# Fitting a helical minibinder to a basic surface of ribonuclease P protein

A surface that mixes positive charges with small nonpolar side chains poses an awkward chemical problem. Arginine and lysine are well hydrated and need polar partners if they are to be covered, while alanine and valine offer little area to pack against. The site considered here, a largely helical patch on the ribonuclease P protein component from Corynebacterium, was of this kind.

Target sequence: MLAPEHRLRSSALFSTVVKKGARKGSRTLVVHLWTPEPGPDAPLELTGGPRAGLIVSKAVGNAVVRHAVSRKLRAVLATIIDEDATAASPQLQETSFVVVRALPGSAEASSKELESDVRRCLSRLSR

Starting minibinder, 79 residues: QDEGAMEAMQAEYDEMKEFFAFAYPDLAKKMDPEDVKDLEAAMAAESSEAFNRFLDKYMDKYFDLFMENAKKFAKYKKQ

Predicted complex (target, then binder):
């Protein structure tokens, strides 16, 4: 669902986004958003974004539950990134890195609820 | 990293194998017979990739059934 060019692949970048990014949470998840300034020390993935990744730990549930949550969140992120690319007021930039961390509350959440939560968090991060 | 990644993949496979073995009687009873053939093929393939493809194909159709069994499995594992 999420296109390869929009996937966050580096474990180092995951850690950096979580540590340096701004964050907003909901009952079901936390969204980290990091939009670094370009420069010689900037990540190689600074163009072609935004790039998104997921953290779905064992605290969320067993492997089946984690698979279900990951599948829903990848679809949600793909939808949001596609919409944002043509939005009049984009919330994400080509240089943006997004990490969504699922919380235990996500295990029972619908795709619609997860989408609402991600959108609300992104809106609050854009203020 | 190679050894740790292989161990993590094996642990995920073992958990999925155990879950589907636990859930199989209920899944086989309630799923359409043609879909059960896909479940049995995934269980026979002995890979987490096969289980993940099965879940991708059937998660929407059988979401409540899978989640009910995941909840039961979690209680079973606590004992």
């Amino acid at each position: 669902m999420l296109a390869p060019e929009h996937r966050l692949r580096s474990s180092a970048l995951f850690s950096t986004v979580v540590k340096k990014g701004a964050r907003k949470g909901s009952r079901t998840l936390v969204v980290h958003l990091w939009t670094p300034e370009p420069g010689p020390d900037a990540p190689l993935e600074l163009t072609g974004g935004p790039r998104a990744g997921l953290i779905v730990s064992k605290a969320v549930g067993n492997a089946v539950v984690r698979h279900a949550v990951s599948r829903k969140l990848r679809a949600v992120l793909a939808t949001i990134i596609d919409e944002d690319a043509t939005a009049a007021s984009p919330q994400l930039q080509e240089t943006s890195f997004v990490v969504v961390r699922a919380l235990p509350g996500s295990a029972e959440a619908s795709s619609k609820e997860l989408e609402s939560d991600v959108r609300r968090c992104l809106s609050r991060l854009s203020r | 990293q190679d050894e740790g990644a292989m161990e993590a993949m094996q642990a995920e496979y073992d958990e999925m194998k155990e879950f589907f073995a636990f859930a199989y009687p209920d899944l086989a009873k309630k799923m359409d017979p043609e879909d059960v053939k896909d479940l049995e093929a995934a269980m026979a393939a002995e890979s987490s990739e096969a289980f993940n493809r099965f879940l991708d194909k059937y998660m929407d159709k059988y979401f409540d059934l899978f989640m009910e069994n995941a909840k039961k499995f979690a209680k079973y594992k606590k004992q």

Every structure and every effect on binding described here was predicted by computer, and none was measured.

In the starting model, binder helix 1 brought E15, M16 and F19 against the target stretch from N62 to R66. Binder helix 3 laid N52, L55, D56, M59, D60 and F63 across target V64, H67, A68, R71 and K72, and its A70 reached target N62. Each variant was compared with the parent sequence, meaning the best design at that point.

## Helix 3 and an outlying loop

With N52R, predicted binding was essentially unchanged. Binder N52 had rested against target H67 and formed a hydrogen bond with it. Arginine can also donate hydrogen bonds, although it is longer and positively charged. The variant could not be placed reliably on the target, so the role of the arginine was unknown, and the parent sequence was retained.

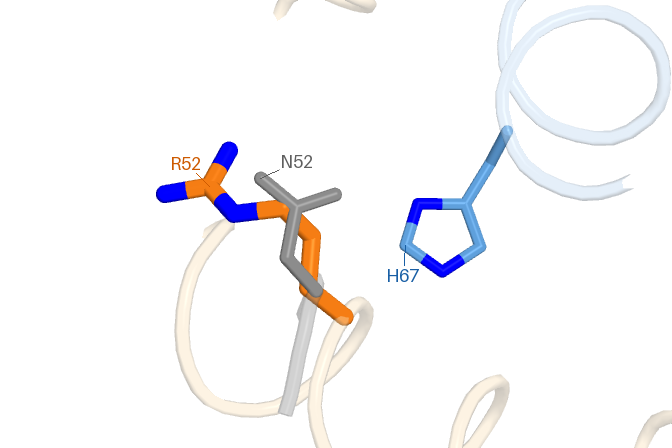
The N52R swap beside target H67, with the old side chain in gray, the new one in orange and the target residue in blue. Dashes in these pictures mark polar contacts in a single prediction; only those that persist from model to model count as bonds in the text.

The L55I variant was expected to be a weaker binder. Binder L55, on helix 3, had made nonpolar contact with target V64 and H67, but no dependable arrangement emerged with isoleucine. The two side chains are the same size, but isoleucine branches nearer the backbone, which may have suited the helix or the space between those target residues less well. Leucine stayed.

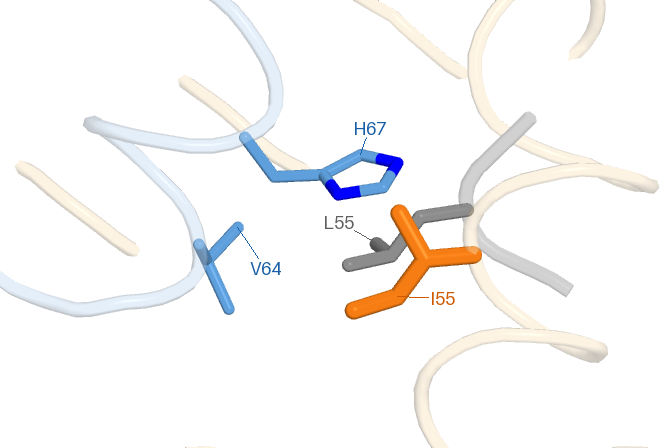
L55I shown with target V64 and H67.

A70G was disfavored by the calculation. Binder A70, farther along helix 3, had made a hydrogen bond through its backbone to target N62, and the position of the glycine variant was uncertain. Glycine has the same backbone groups, so the loss of the methyl group or a more flexible helix was the likelier cause. The swap was dropped.

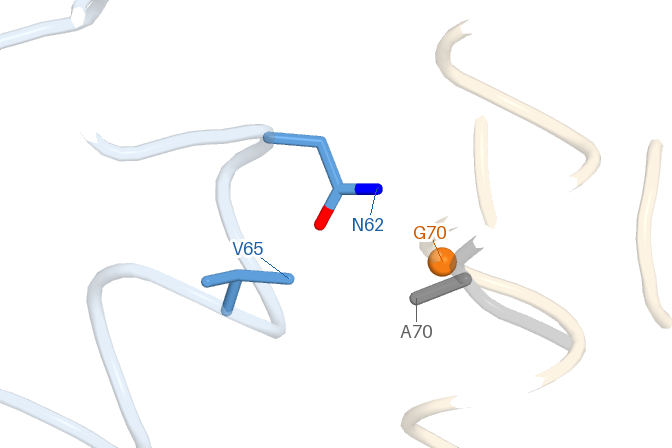
A70G near target N62 and V65.

D32E left predicted binding about where it had been. This binder residue lay in a loop and had no persistent contact with the target as either aspartate or glutamate. Lengthening a side chain away from the interface, while preserving its charge, plausibly mattered little, and the swap was not adopted.

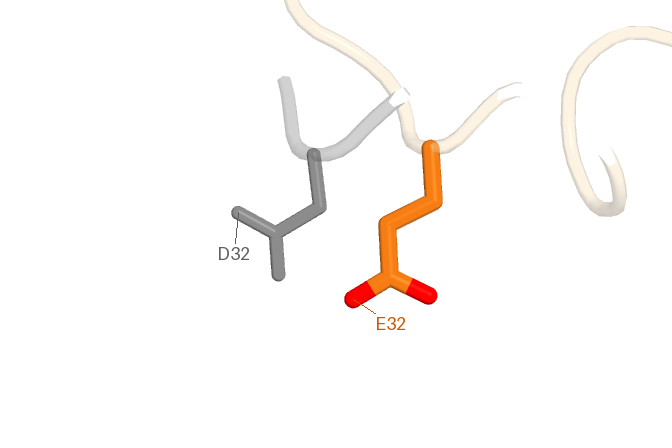
D32E, with no target residue near enough to be drawn.

## Helix 1 opposite target N62, A63 and R66

Predicted binding was reduced by E15Q. Binder E15 had lain against target N62 and A63, hydrogen-bonded to the A63 backbone and formed a salt bridge with target R66. Glutamine keeps nearly the same shape and can still form hydrogen bonds, but it has no charge. Although the variant gave no trustworthy complex, the comparison suggested that the charge mattered, and glutamate was kept.

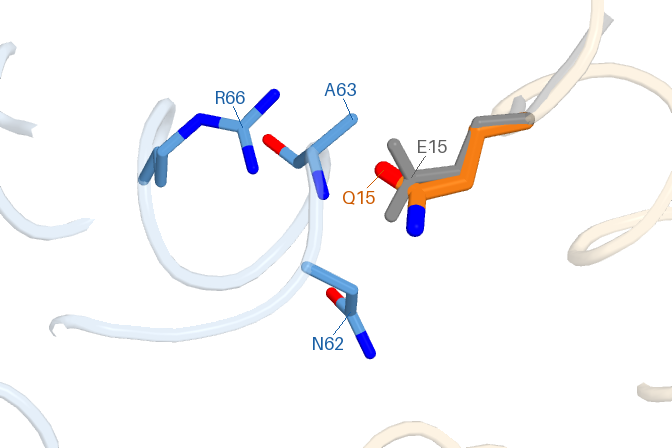
E15Q laid onto the parent's pose, with target N62, A63 and R66.

E15I was also expected to give a weaker binder and was set aside. Its contacts could not be assigned with confidence. Isoleucine might in principle touch the methyl group of target A63, but its side chain could replace neither the hydrogen bond nor the pairing with target R66.

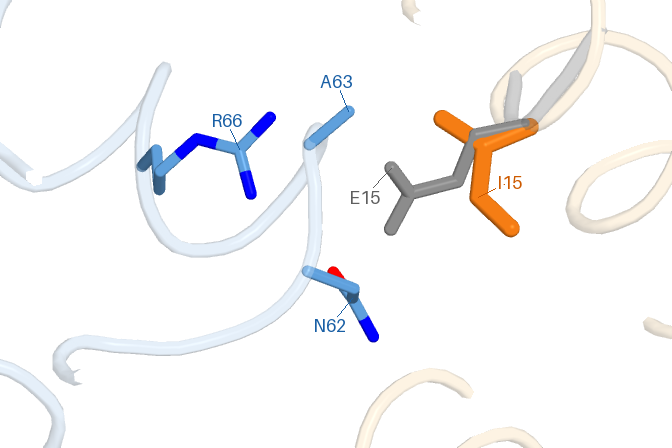
E15I superimposed on the parent's pose beside target N62, A63 and R66.

The calculation disfavored E15T as well, so the parent sequence stood. Threonine offers a hydroxyl group, but on a short, neutral side chain. No clear binding geometry was found, and polarity alone was apparently a poor substitute for a carboxylate that could reach target R66.

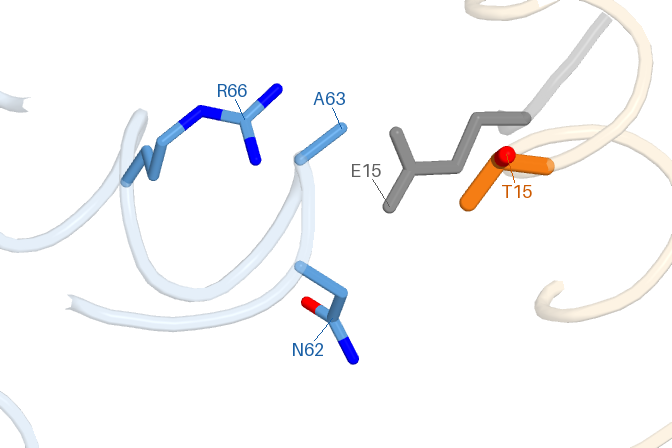
E15T facing target N62, A63 and R66.

The combination E15R/F19M/M67K reduced predicted binding and was discarded. In the parent, binder E15 had paired with target R66, binder F19 had covered target V64, and binder M67 on helix 3 had only grazed target V64, V65 and A68. The variant had no well-defined placement. It brought new positive charges toward a basic surface and exchanged an aromatic ring for a flexible chain. Either could have been costly, and the loss could not be assigned to any one swap.

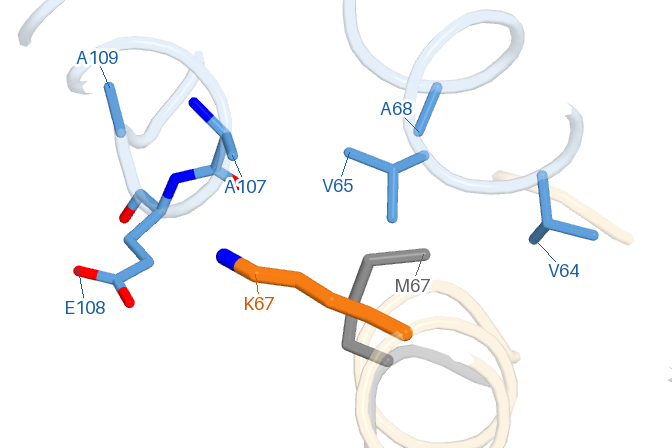
M67K laid onto the parent's pose, with target V64, V65, A68 and A107 to A109.

## The middle of helix 3, from target V64 to K72

M59W made no appreciable difference to predicted binding. Binder M59 had sat against target H67 and A68, whereas the location of the tryptophan remained unresolved. The contacts therefore did not explain why so large a ring was tolerated. Methionine remained in the parent sequence.

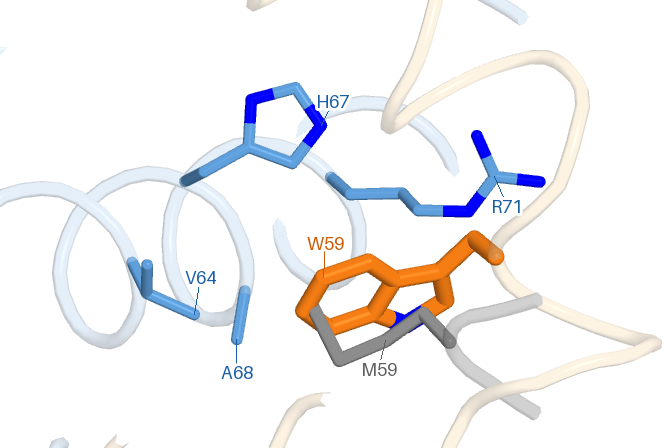
M59W among target V64, H67, A68 and R71.

L55H was expected to make a weaker binder. It put a polar ring where binder L55 had met target V64 and H67, and the resulting complex was too uncertain to interpret. Taken with L55I, this suggested that both the shape and the nonpolar character of leucine suited the position, and leucine was again retained.

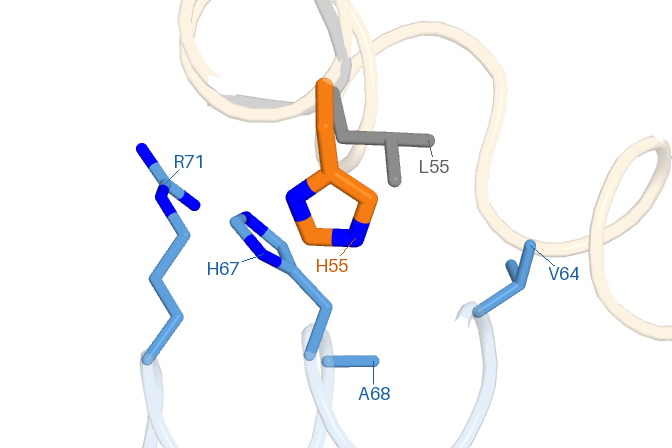
L55H overlaid on the parent's pose, with target V64, H67, A68 and R71.

With F63Y, predicted binding was greatly improved. Binder F63 had leaned against target K72, and tyrosine preserved that contact while adding a hydrogen bond to the same residue. Lysine has a hydrocarbon stem and a charged tip, so a ring bearing a hydroxyl can complement both parts. That match probably contributed to the gain, and the variant became the parent sequence.

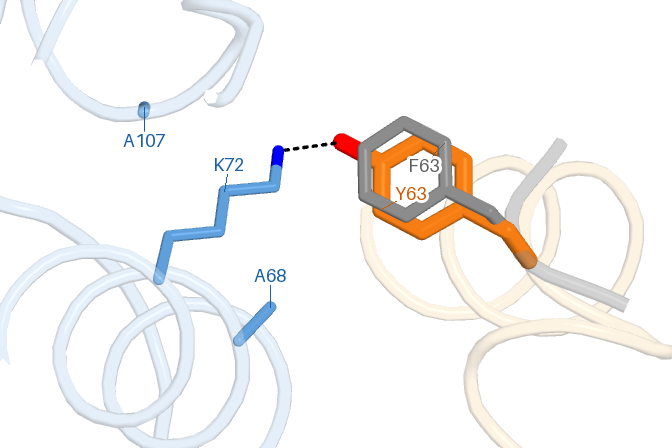
F63Y with target A68, K72 and A107.

## Helix 1 around target A63

E15G, made in the new parent, was disfavored by the calculation. Glycine held no lasting contact with the target where binder E15 had engaged target N62, A63 and R66, and the binder shifted its position. Every replacement tried here had removed the carboxylate, which supported the inference that this group helped to anchor helix 1. E15 was kept.

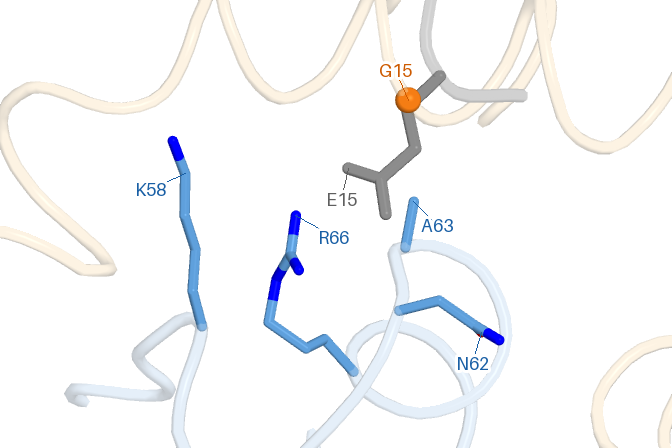
E15G shown with target K58, N62, A63 and R66.

The M16L variant was expected to be a stronger binder. Binder residue 16 touched target A63 both before and after the swap, so the contacts alone did not account for the gain. Leucine is less flexible than methionine and may have settled against the small alanine at a lower entropic cost. M16L joined F63Y in the parent sequence.

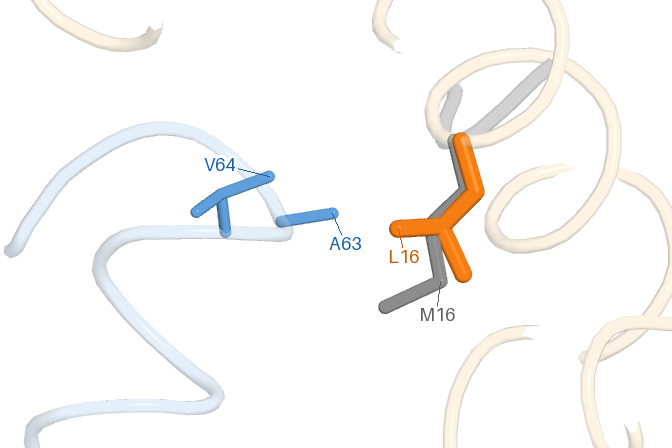
M16L next to target A63 and V64.

## Along the length of helix 3

A70G, repeated in this background, sharply reduced predicted binding. Binder A70 now touched target V64 in addition to making its backbone hydrogen bond to target N62. The glycine variant could not be positioned with any certainty. As before, a missing methyl group and a looser helix were plausible causes, and alanine stayed.

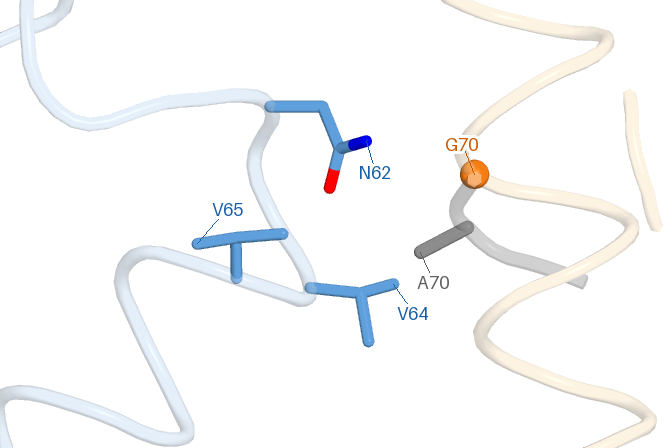
A70G with target N62, V64 and V65.

M59A/D60L/M67R was strongly disfavored by the calculation. In the parent, binder M59 had lain against target A68 and R71, binder D60 had formed a salt bridge with that same arginine, and binder M67 had contacted target V65. The variant yielded no reliable complex. Together the swaps shortened a packing side chain, removed an acid and added a positive charge near a nonpolar patch. Their separate effects were unknown, and none was carried forward.

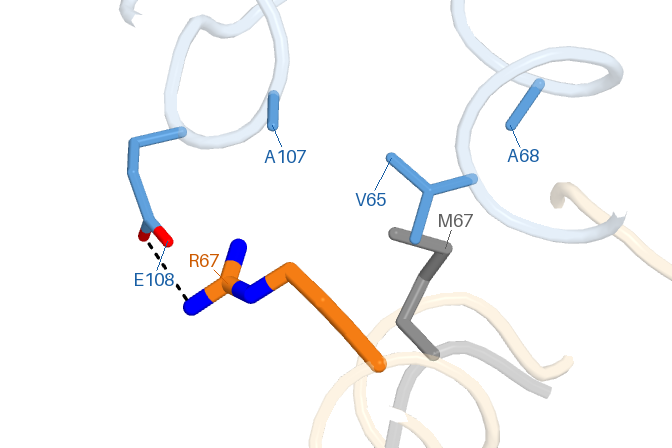
M67R near target V65, A68, A107 and E108.

S48L/N52R/K78A improved predicted binding. Binder R52 still rested on target H67 but lacked the hydrogen bond made by asparagine, while binder positions 48 and 78 had no consistent target contact before or after. These contacts did not explain the improvement. Leucine, arginine and alanine all suit helices, so a steadier helix 3 was one possibility. N52R alone had been neutral in an earlier parent, and no single swap could be credited here. All three were carried forward.

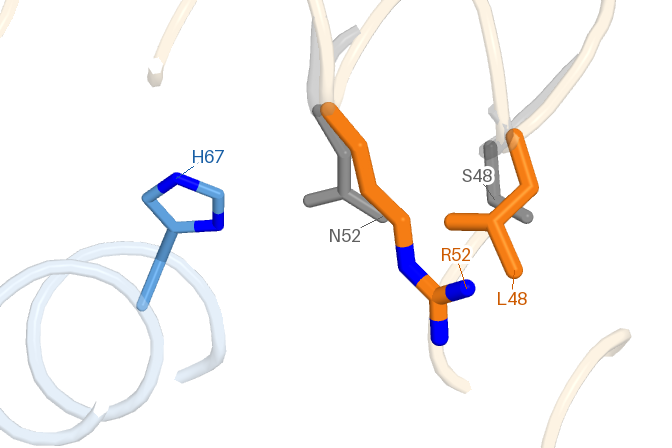
N52R and S48L, with target H67.

## The interface as a whole

The best design carried M16L/S48L/N52R/F63Y/K78A. It was expected to be a much stronger binder than the starting design, and its interface was modelled with confidence.

Final sequence: QDEGAMEAMQAEYDELKEFFAFAYPDLAKKMDPEDVKDLEAAMAAESLEAFRRFLDKYMDKYYDLFMENAKKFAKYKAQ

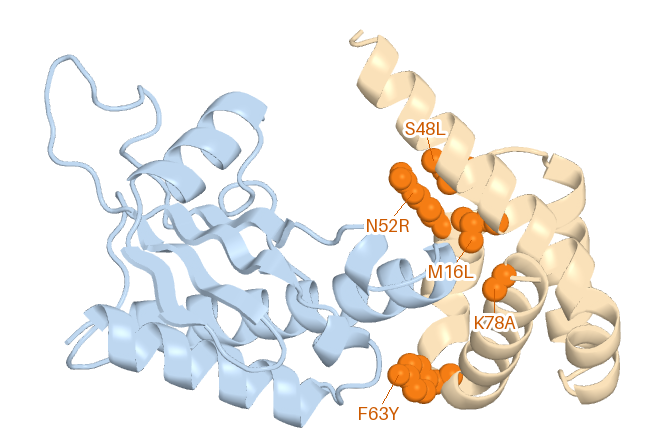
The whole final complex, with the target in pale blue, the binder in pale orange and the side chains that differ from the start as orange spheres.

The predictions favored a binder that met the target's charges with complementary groups. The clearest cases were glutamate at binder position 15, facing target R66 and the A63 backbone, and tyrosine at position 63, both touching and hydrogen-bonding to target K72. In the final model, binder D56 and D60 also paired with target R71, and binder K71 with target E108, although none of these was tested alone.

Around those polar contacts, the calculation preferred nonpolar residues suited to a helix: leucine at binder position 16 against target A63, leucine at 55 against target H67, and alanine at 70 beside target N62 and V64. Binder F19, M59 and M67 completed the packing over target V64, A68 and V65, respectively, and position 52 accepted either asparagine or arginine.

The predictions argued against removing the acid at binder position 15, placing isoleucine or histidine at 55, or putting glycine at 70. They also disfavored the combined swaps that gave up an interface acid and nonpolar side chains while adding positive charge opposite this already basic site.